# Reshaping a nanobody against an archaeal nucleotidyl transferase domain

Our target was a polymerase nucleotidyl transferase domain-containing protein from the DPANN group of archaea, possibly just one domain of it.

Target sequence: MGWREDLDRFRGLVEKEYSPEKIILFGSRARGDEFTDSDVDLLIVSEKFENMSFRERMIKMQFLWEGDELLEALCYTPDEFEKKKRQFGIVKKGVEEGIAI

Starting nanobody: QVQLVESGGGSVQAGGSLRLSCAASGSGFSLLLMGWYRQAPGKQRELVAAIASDGETDYADFVKGRFTISRDNAKNTVYLQMNSLKPEDTAVYYCKAQSPRRLPDLDKYAYWGQGTQVTVSS

Here is the predicted structure of the unmutated complex.
Amino acid sequence: MGWREDLDRFRGLVEKEYSPEKIILFGSRARGDEFTDSDVDLLIVSEKFENMSFRERMIKMQFLWEGDELLEALCYTPDEFEKKKRQFGIVKKGVEEGIAI
Amino acid sequence: QVQLVESGGGSVQAGGSLRLSCAASGSGFSLLLMGWYRQAPGKQRELVAAIASDGETDYADFVKGRFTISRDNAKNTVYLQMNSLKPEDTAVYYCKAQSPRRLPDLDKYAYWGQGTQVTVSS
């Protein structure tokens, strides 16, 4: 599938620029029940997101994404991620049900 | 729908300058994230510069200080001013429009231009 090749390229770019501690695919594409135009949902954890707003982080990921789908990248520093994964919500579900890539 | 047409490419000597333009047709230009990407033969396409709808910019590390991206929403156009060009900048340069969300008049989230060749001789 084209989106998996696009995701592999994206992961390489993110690893080079942001040295992420982890990248987790979640949502329909992780479950395998996606439609063709379904979002690509990612959790990305990197110390290099320090001093960047949440919106700025997401926009920069969208600039690296070359696929046709909408990329929904939730970007956290490790400290933010540790706090968020203990709270009920999408980060906790993503950690529990997503696929490390 | 969005259609993108690049122009302004060509051949220059090292140290020279070029200004690329990307004219967008269709709806919603002012809402789109716009970017320039390049691809040299045998290499993967890479981000050069990007500009968000609110004017926030980002540049690849290799470009910092030499290129400036800008947009003119009244003309539905994004520009890349390229100064101090090096032979390593030789590539086809592509314009990209990215919707940050689903918009009612657009059927895709990403649109690409056809590319314009930039050649920098030593």

Numbering runs sequentially along each chain, without an antibody scheme. The site covered a target helix bearing R55, I59 and F63, the loop after it, and a strand bearing E69 and L70. At the start, the nanobody's CDR1 and CDR2 lay against the helix, while CDR3 reached the loop and strand.

Every structure and outcome here came from computation, and none from experiment. Each round began from the running best.

## Round 1: M34->L and A52->F

We begin with two binder residues at the edge of contact: M34 in CDR1 grazed the target's F63, and A52 in CDR2 grazed I59 and F63. Between the running best and this variant, the better predicted binder was the running best. The variant had no reliable pose. Phenylalanine may have crowded the helix, but the swaps could not be judged separately.

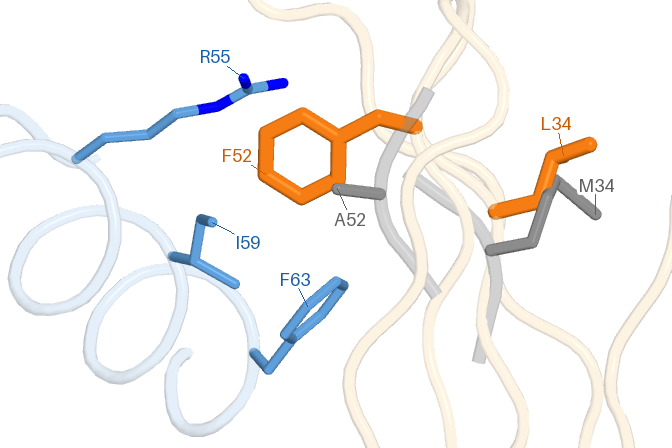
A52->F and M34->L near the target's R55, I59 and F63, with old side chains gray, new ones orange and target residues blue. In every panel, a dashed line is a polar contact in that particular model; the text counts only contacts that most of the models share.

## Round 2: R102->Y

The binder's R102, in CDR3, made only glancing contact with the target's D37. The predicted binding call for tyrosine was a loss. The variant could not be placed with confidence; perhaps a positive charge mattered near that acidic loop.

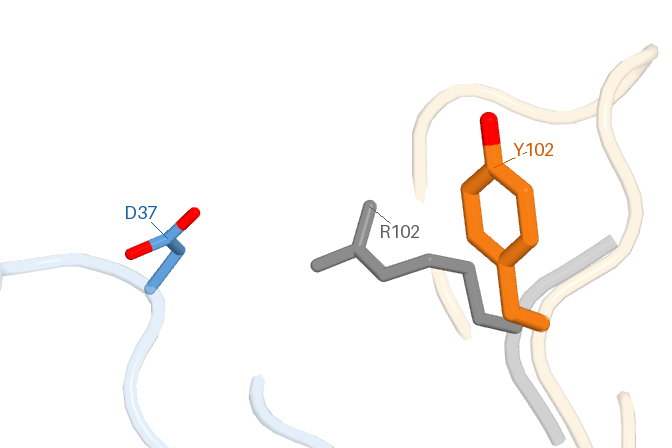
R102->Y beside the target's D37.

## Round 3: R102->L

Next, the same arginine near the target's D37 became leucine. Relative to the running best, this was predicted to bind worse. Again no dependable pose emerged. Two different uncharged replacements had now fallen short, consistent with a role for the charge.

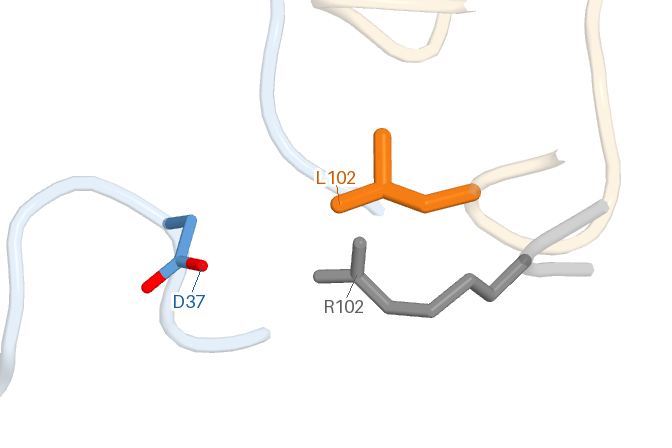
R102->L beside the target's D37.

## Round 4: D58->R

In CDR2, the binder's D58 formed a salt bridge with the target's K60 and lay against K60 and F63. Of the two designs, the better predicted binder was the variant, which became the running best.

R58 bridged to the target's E17 instead and rested on F63 and L64. The pose shifted too: the binder's E56 paired with K60 and moved away from the target's own E56, although framework residues Y37 and W112 lost contacts. Arginine probably suited this spot because it offered both a greasy stem and a distant charge.

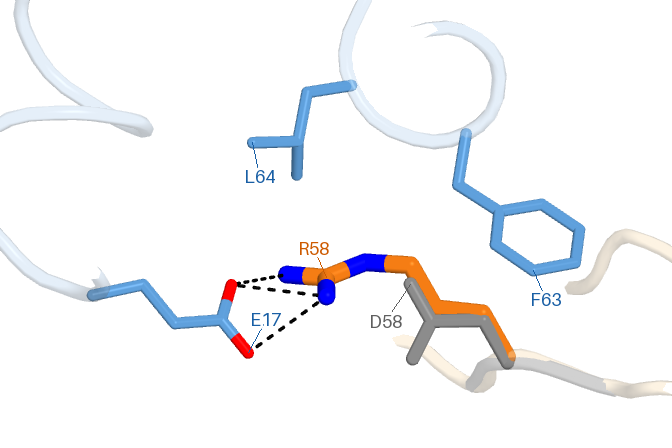
D58->R with the target's E17, F63 and L64, the old binder overlaid on the new pose.

## Round 5: A52->W

The binder's A52 now sat against the target's F63. The computed call for tryptophan here was a large loss. No trustworthy pose was found, and the likeliest reading is that there was little room for a big ring.

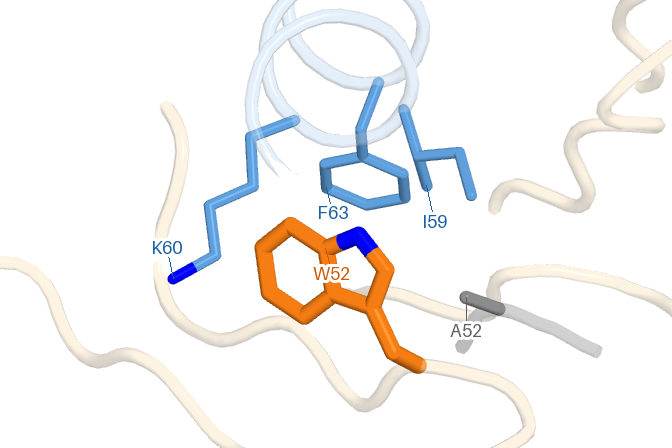
A52->W near the target's I59, K60 and F63.

## Round 6: Y109->R

Over in CDR3, the binder's Y109 leaned on the target's L70. Compared with the running best, arginine was expected to bind worse. It touched E69 and L70 but formed no salt bridge, while the binder's Q98 lost a hydrogen bond to the backbone of the target's Q62. That indirect cost may explain the result.

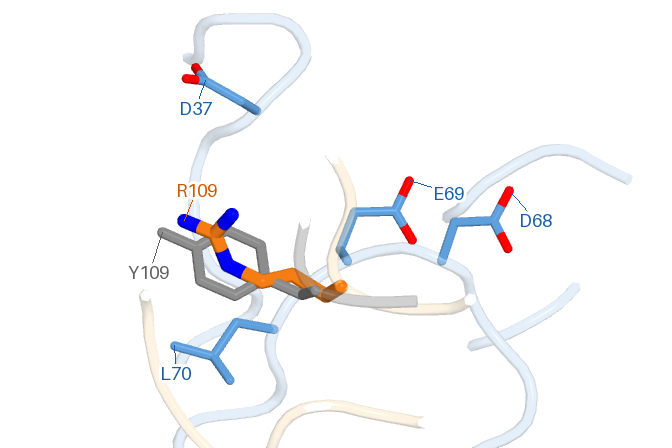
Y109->R among the target's D37, D68, E69 and L70.

## Round 7: R58->Y

Here tyrosine replaced the binder arginine that paired with the target's E17 and covered F63 and L64. Of the pair, the running best was the better predicted binder. Y58 settled on the target's E56, I59 and K60 instead. The E17 bridge was gone and the two E56 residues were close again, both plausible costs.

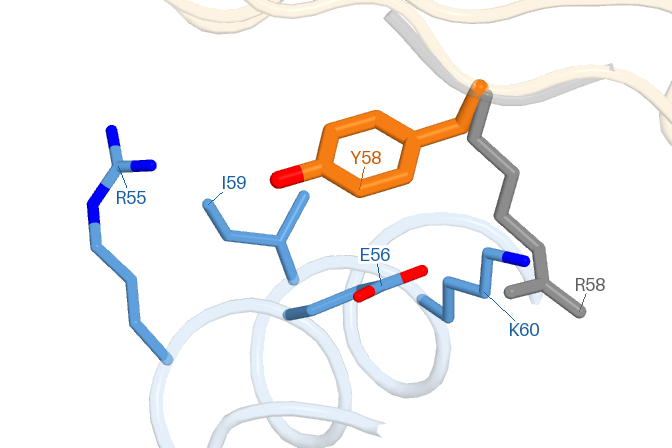
R58->Y with the target's E56, I59 and K60, the old binder overlaid on the new pose.

## Round 8: D54->R

The binder's D54, in CDR2, held a salt bridge with the target's R55, so this swap put positive beside positive. The predicted call was a large gain, and the variant became the running best.

R54 lay against R55 despite their like charges. The binder's E56 switched from the target's K60 to R55, and its P100 reached the target's Q62. The longer side chain probably supplied useful packing while E56 took over the charge pairing.

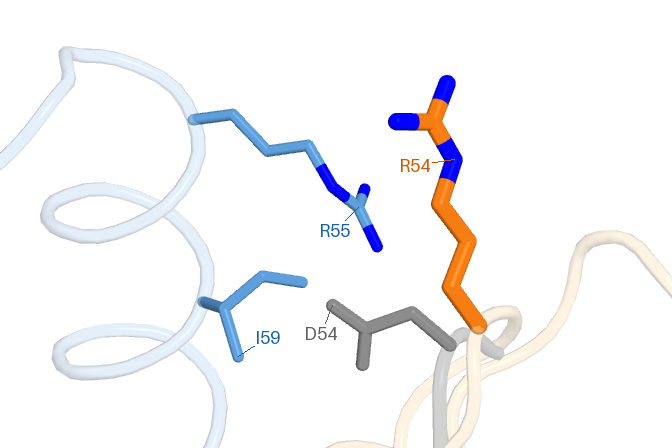
D54->R beside the target's R55 and I59.

## Round 9: L33->M and S53->D

The binder's L33, in CDR1, rested on the target's Q62 and F63, while S53 in CDR2 only brushed R55. Relative to the running best, the variant was predicted to bind about the same, and neither swap was kept. M33 additionally reached I59 and D53 bridged to R55, so extra contacts did not guarantee a gain.

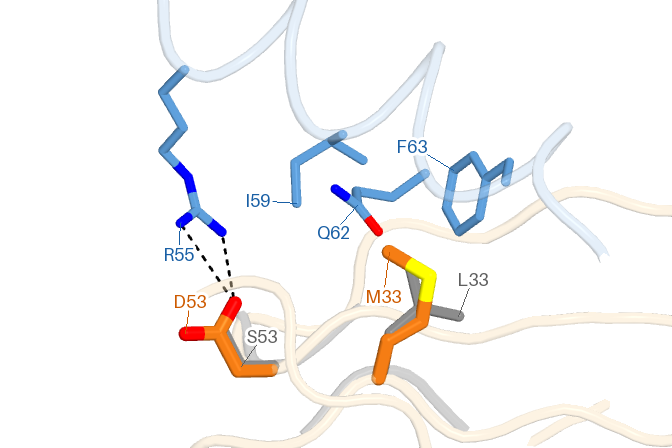
L33->M and S53->D with the target's R55, I59, Q62 and F63.

## Round 10: R54->S

Serine at binder position 54 removed both the like charge and the long side chain lying on the target's R55. Of the two, the running best was by far the better predicted binder. S54 scarcely reached I59, and the binder's E56 left R55 for K60. Relieving repulsion apparently could not make up for the lost packing and pairing.

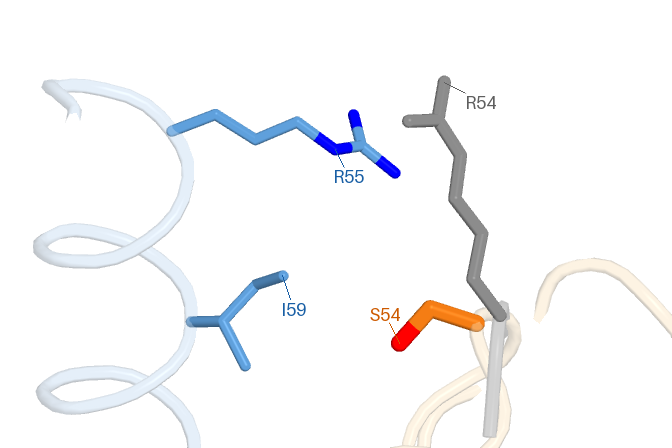
R54->S beside the target's R55 and I59.

## Round 11: Y109->S

The binder's Y109 now lay across the target's E69 and L70. For serine, the computed call was essentially no change, so tyrosine stayed. S109 still touched L70 and hydrogen-bonded to its backbone, which may have offset losing the ring.

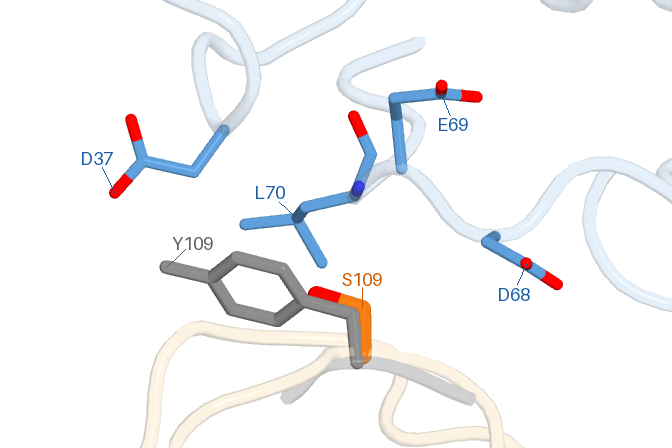
Y109->S among the target's D37, D68, E69 and L70.

## Round 12: E56->N

The binder's E56 supplied the salt bridge to the target's R55. Against the running best, asparagine was predicted to bind far worse. The variant had no convincing pose. Shorter and neutral, asparagine presumably left the neighbouring arginines of binder and target without a balancing charge.

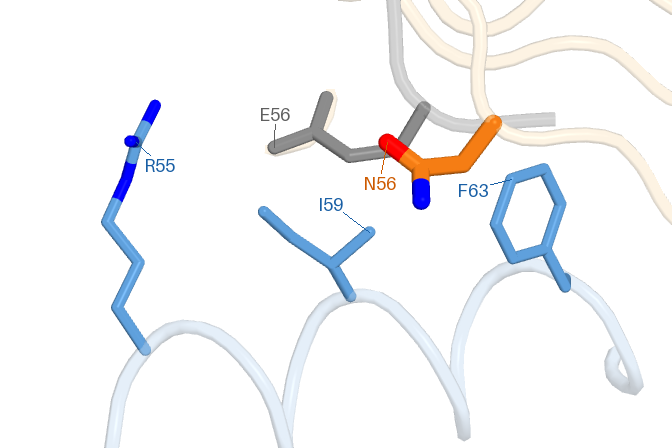
E56->N near the target's R55, I59 and F63.

## Round 13: Y109->F

This swap removed only the hydroxyl from the binder's ring on the target's E69 and L70. Neither design was clearly the better predicted binder, and the running best stood. F109 kept both contacts, suggesting that the hydroxyl contributed little.

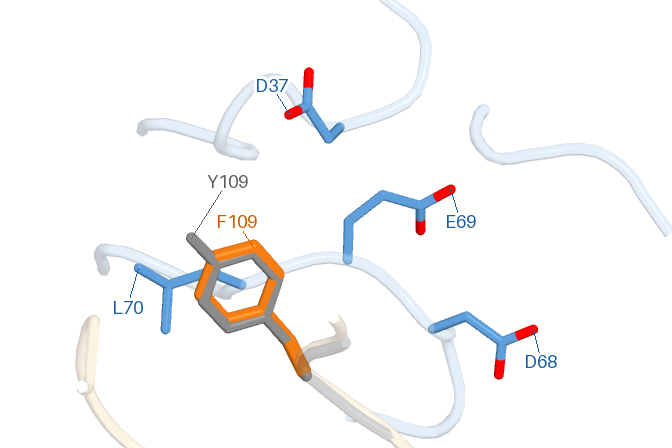
Y109->F among the target's D37, D68, E69 and L70.

## Round 14: S53->D and Y109->G

Two binder sites changed together: S53, at the fringe of the target's R55, and Y109, on E69 and L70. The predicted call was a gain, and both swaps entered the running best.

D53 formed a salt bridge with R55. G109 and its neighbour A110 each made backbone-to-backbone hydrogen bonds with the target's D68, perhaps because glycine let CDR3 approach more closely. Neither swap was tested alone, so the credit belongs to the pair.

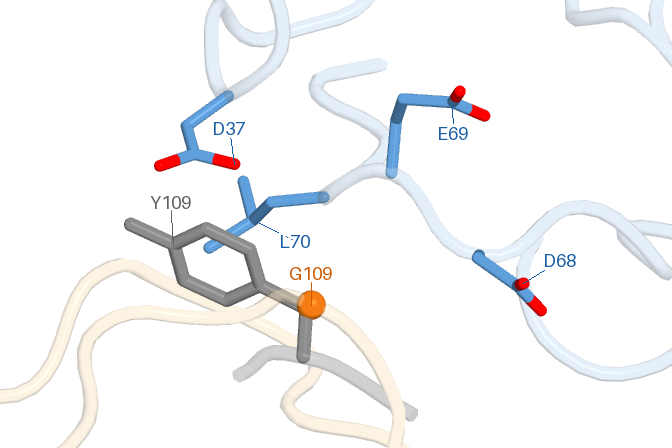
Y109->G among the target's D37, D68, E69 and L70.

## Round 15: R54->K

We return to the binder's R54, lying against the target's R55. Relative to the running best, lysine was expected to bind about equally, and arginine stayed. K54 kept the packing and the like charge, so arginine's particular head group seemed dispensable.

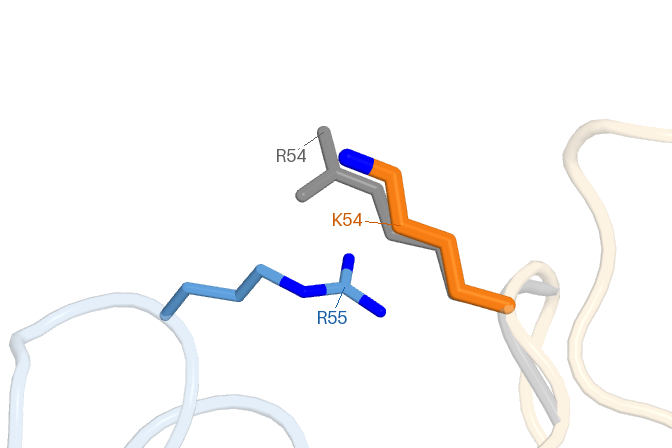
R54->K beside the target's R55.

## Round 16: R54->E

Glutamate reversed the charge of that same binder residue on the target's R55. Neither design emerged as the better predicted binder, so arginine stayed again. E54 both lay against R55 and formed a salt bridge with it.

Now compare the series: short aspartate and serine fared poorly, while longer arginine, lysine and glutamate fared alike. Reach seemed to matter more than charge, although lysine and glutamate were tested only with D53 present.

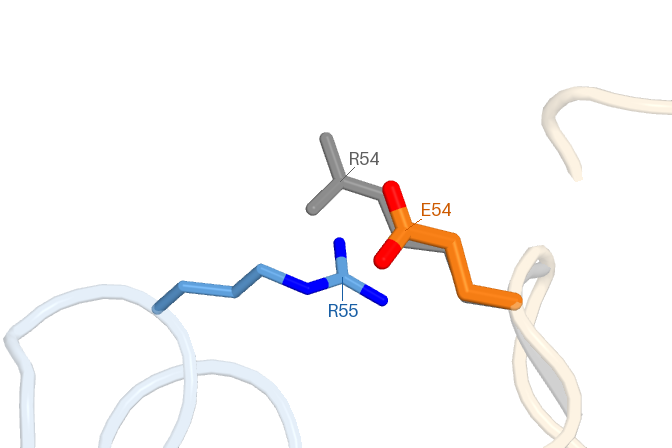
R54->E beside the target's R55.

## Round 17: I51->E and Q98->F

The binder's I51, in CDR2, skimmed the target's F63, while Q98 in CDR3 hydrogen-bonded to Q62, including its backbone. The computed call for this pair was a large loss.

E51 remained marginal to the interface. F98 touched the target's M58, Q62 and L70 but could not form glutamine's hydrogen bonds, and the binder's K96 lost its bond to the target's G67 backbone. Those losses may have hurt, as might a charge at the typically inward-facing position 51; the round could not separate them.

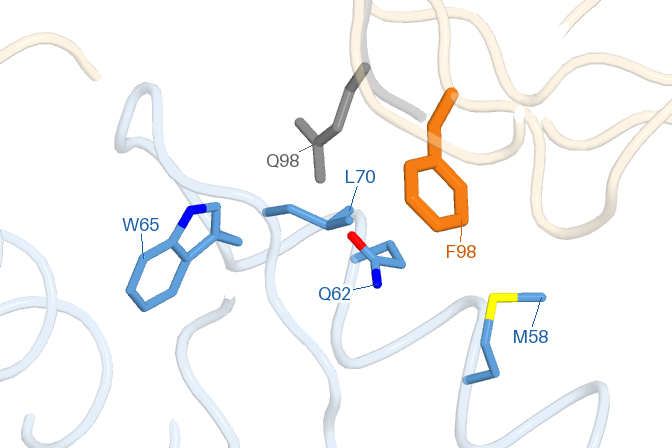
Q98->F among the target's M58, Q62, W65 and L70.

## Round 18: A52->W and R58->M

The binder's A52 nestled against the target's I59 and F63, and R58 bridged to E17 while touching F63. Relative to the running best, the variant was predicted to bind far worse.

W52 still contacted I59 and F63, and M58 lay on K60 and F63. However, the E17 bridge disappeared, along with the binder's K96 and Q98 hydrogen bonds to the target's G67 and Q62 backbones. Both added bulk and lost charge could have contributed.

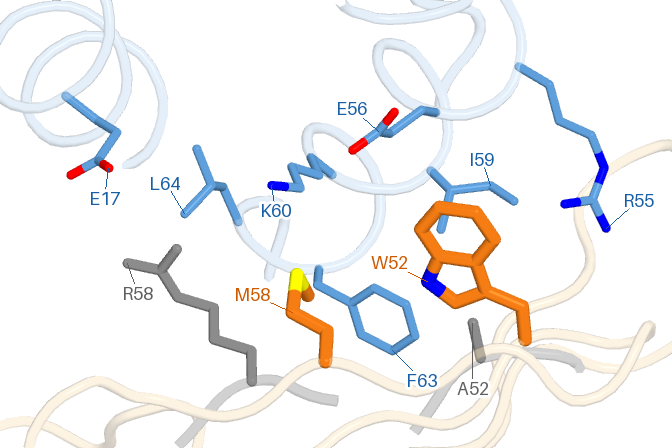
A52->W and R58->M with the target's E17, I59, K60 and F63.

## The final design

The overall best came from round 14 and carried S53->D, D54->R, D58->R and Y109->G. It had a confidently modelled interface and was predicted to bind far better than the start.

Final sequence: QVQLVESGGGSVQAGGSLRLSCAASGSGFSLLLMGWYRQAPGKQRELVAAIADRGETRYADFVKGRFTISRDNAKNTVYLQMNSLKPEDTAVYYCKAQSPRRLPDLDKGAYWGQGTQVTVSS

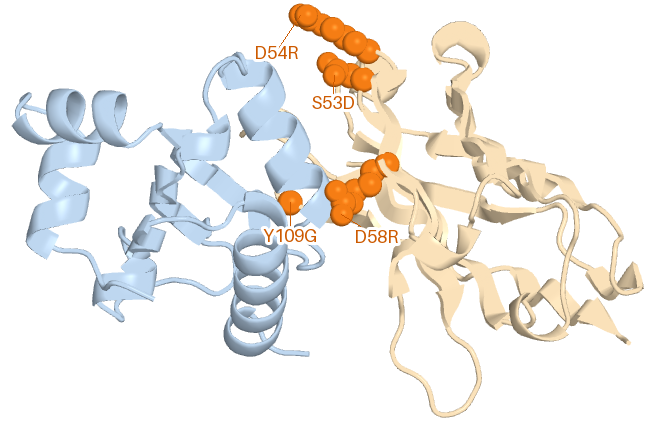
The whole final complex, with the target pale blue, the binder pale orange and side chains that differ from the start as orange spheres.

## What this target wants

Along the target's helix, the predictions favored covering F63 with the binder's L33, A50, A52, E56 and R58, with position 52 kept small. Around the target's R55, they favored a long side chain of either charge at binder position 54 and glutamate at 56, with D53 adding another salt bridge. At binder position 58, they favored arginine, which reached the target's E17.

In CDR3, the best model relied on hydrogen bonds: the binder's K96 to the target's W65 and G67 backbones, Q98 to Q62, and G109 and A110 to D68. Position 109 needed no ring, and glycine was favored there together with D53. The binder's R102 also appeared worth keeping, and ended up bridging to the target's D39 and resting on L70.

The predictions argued against aromatic bulk at binder position 52, short side chains at 54, removing the charge at 56, 58 or 102, arginine at 109, and combining E51 with F98.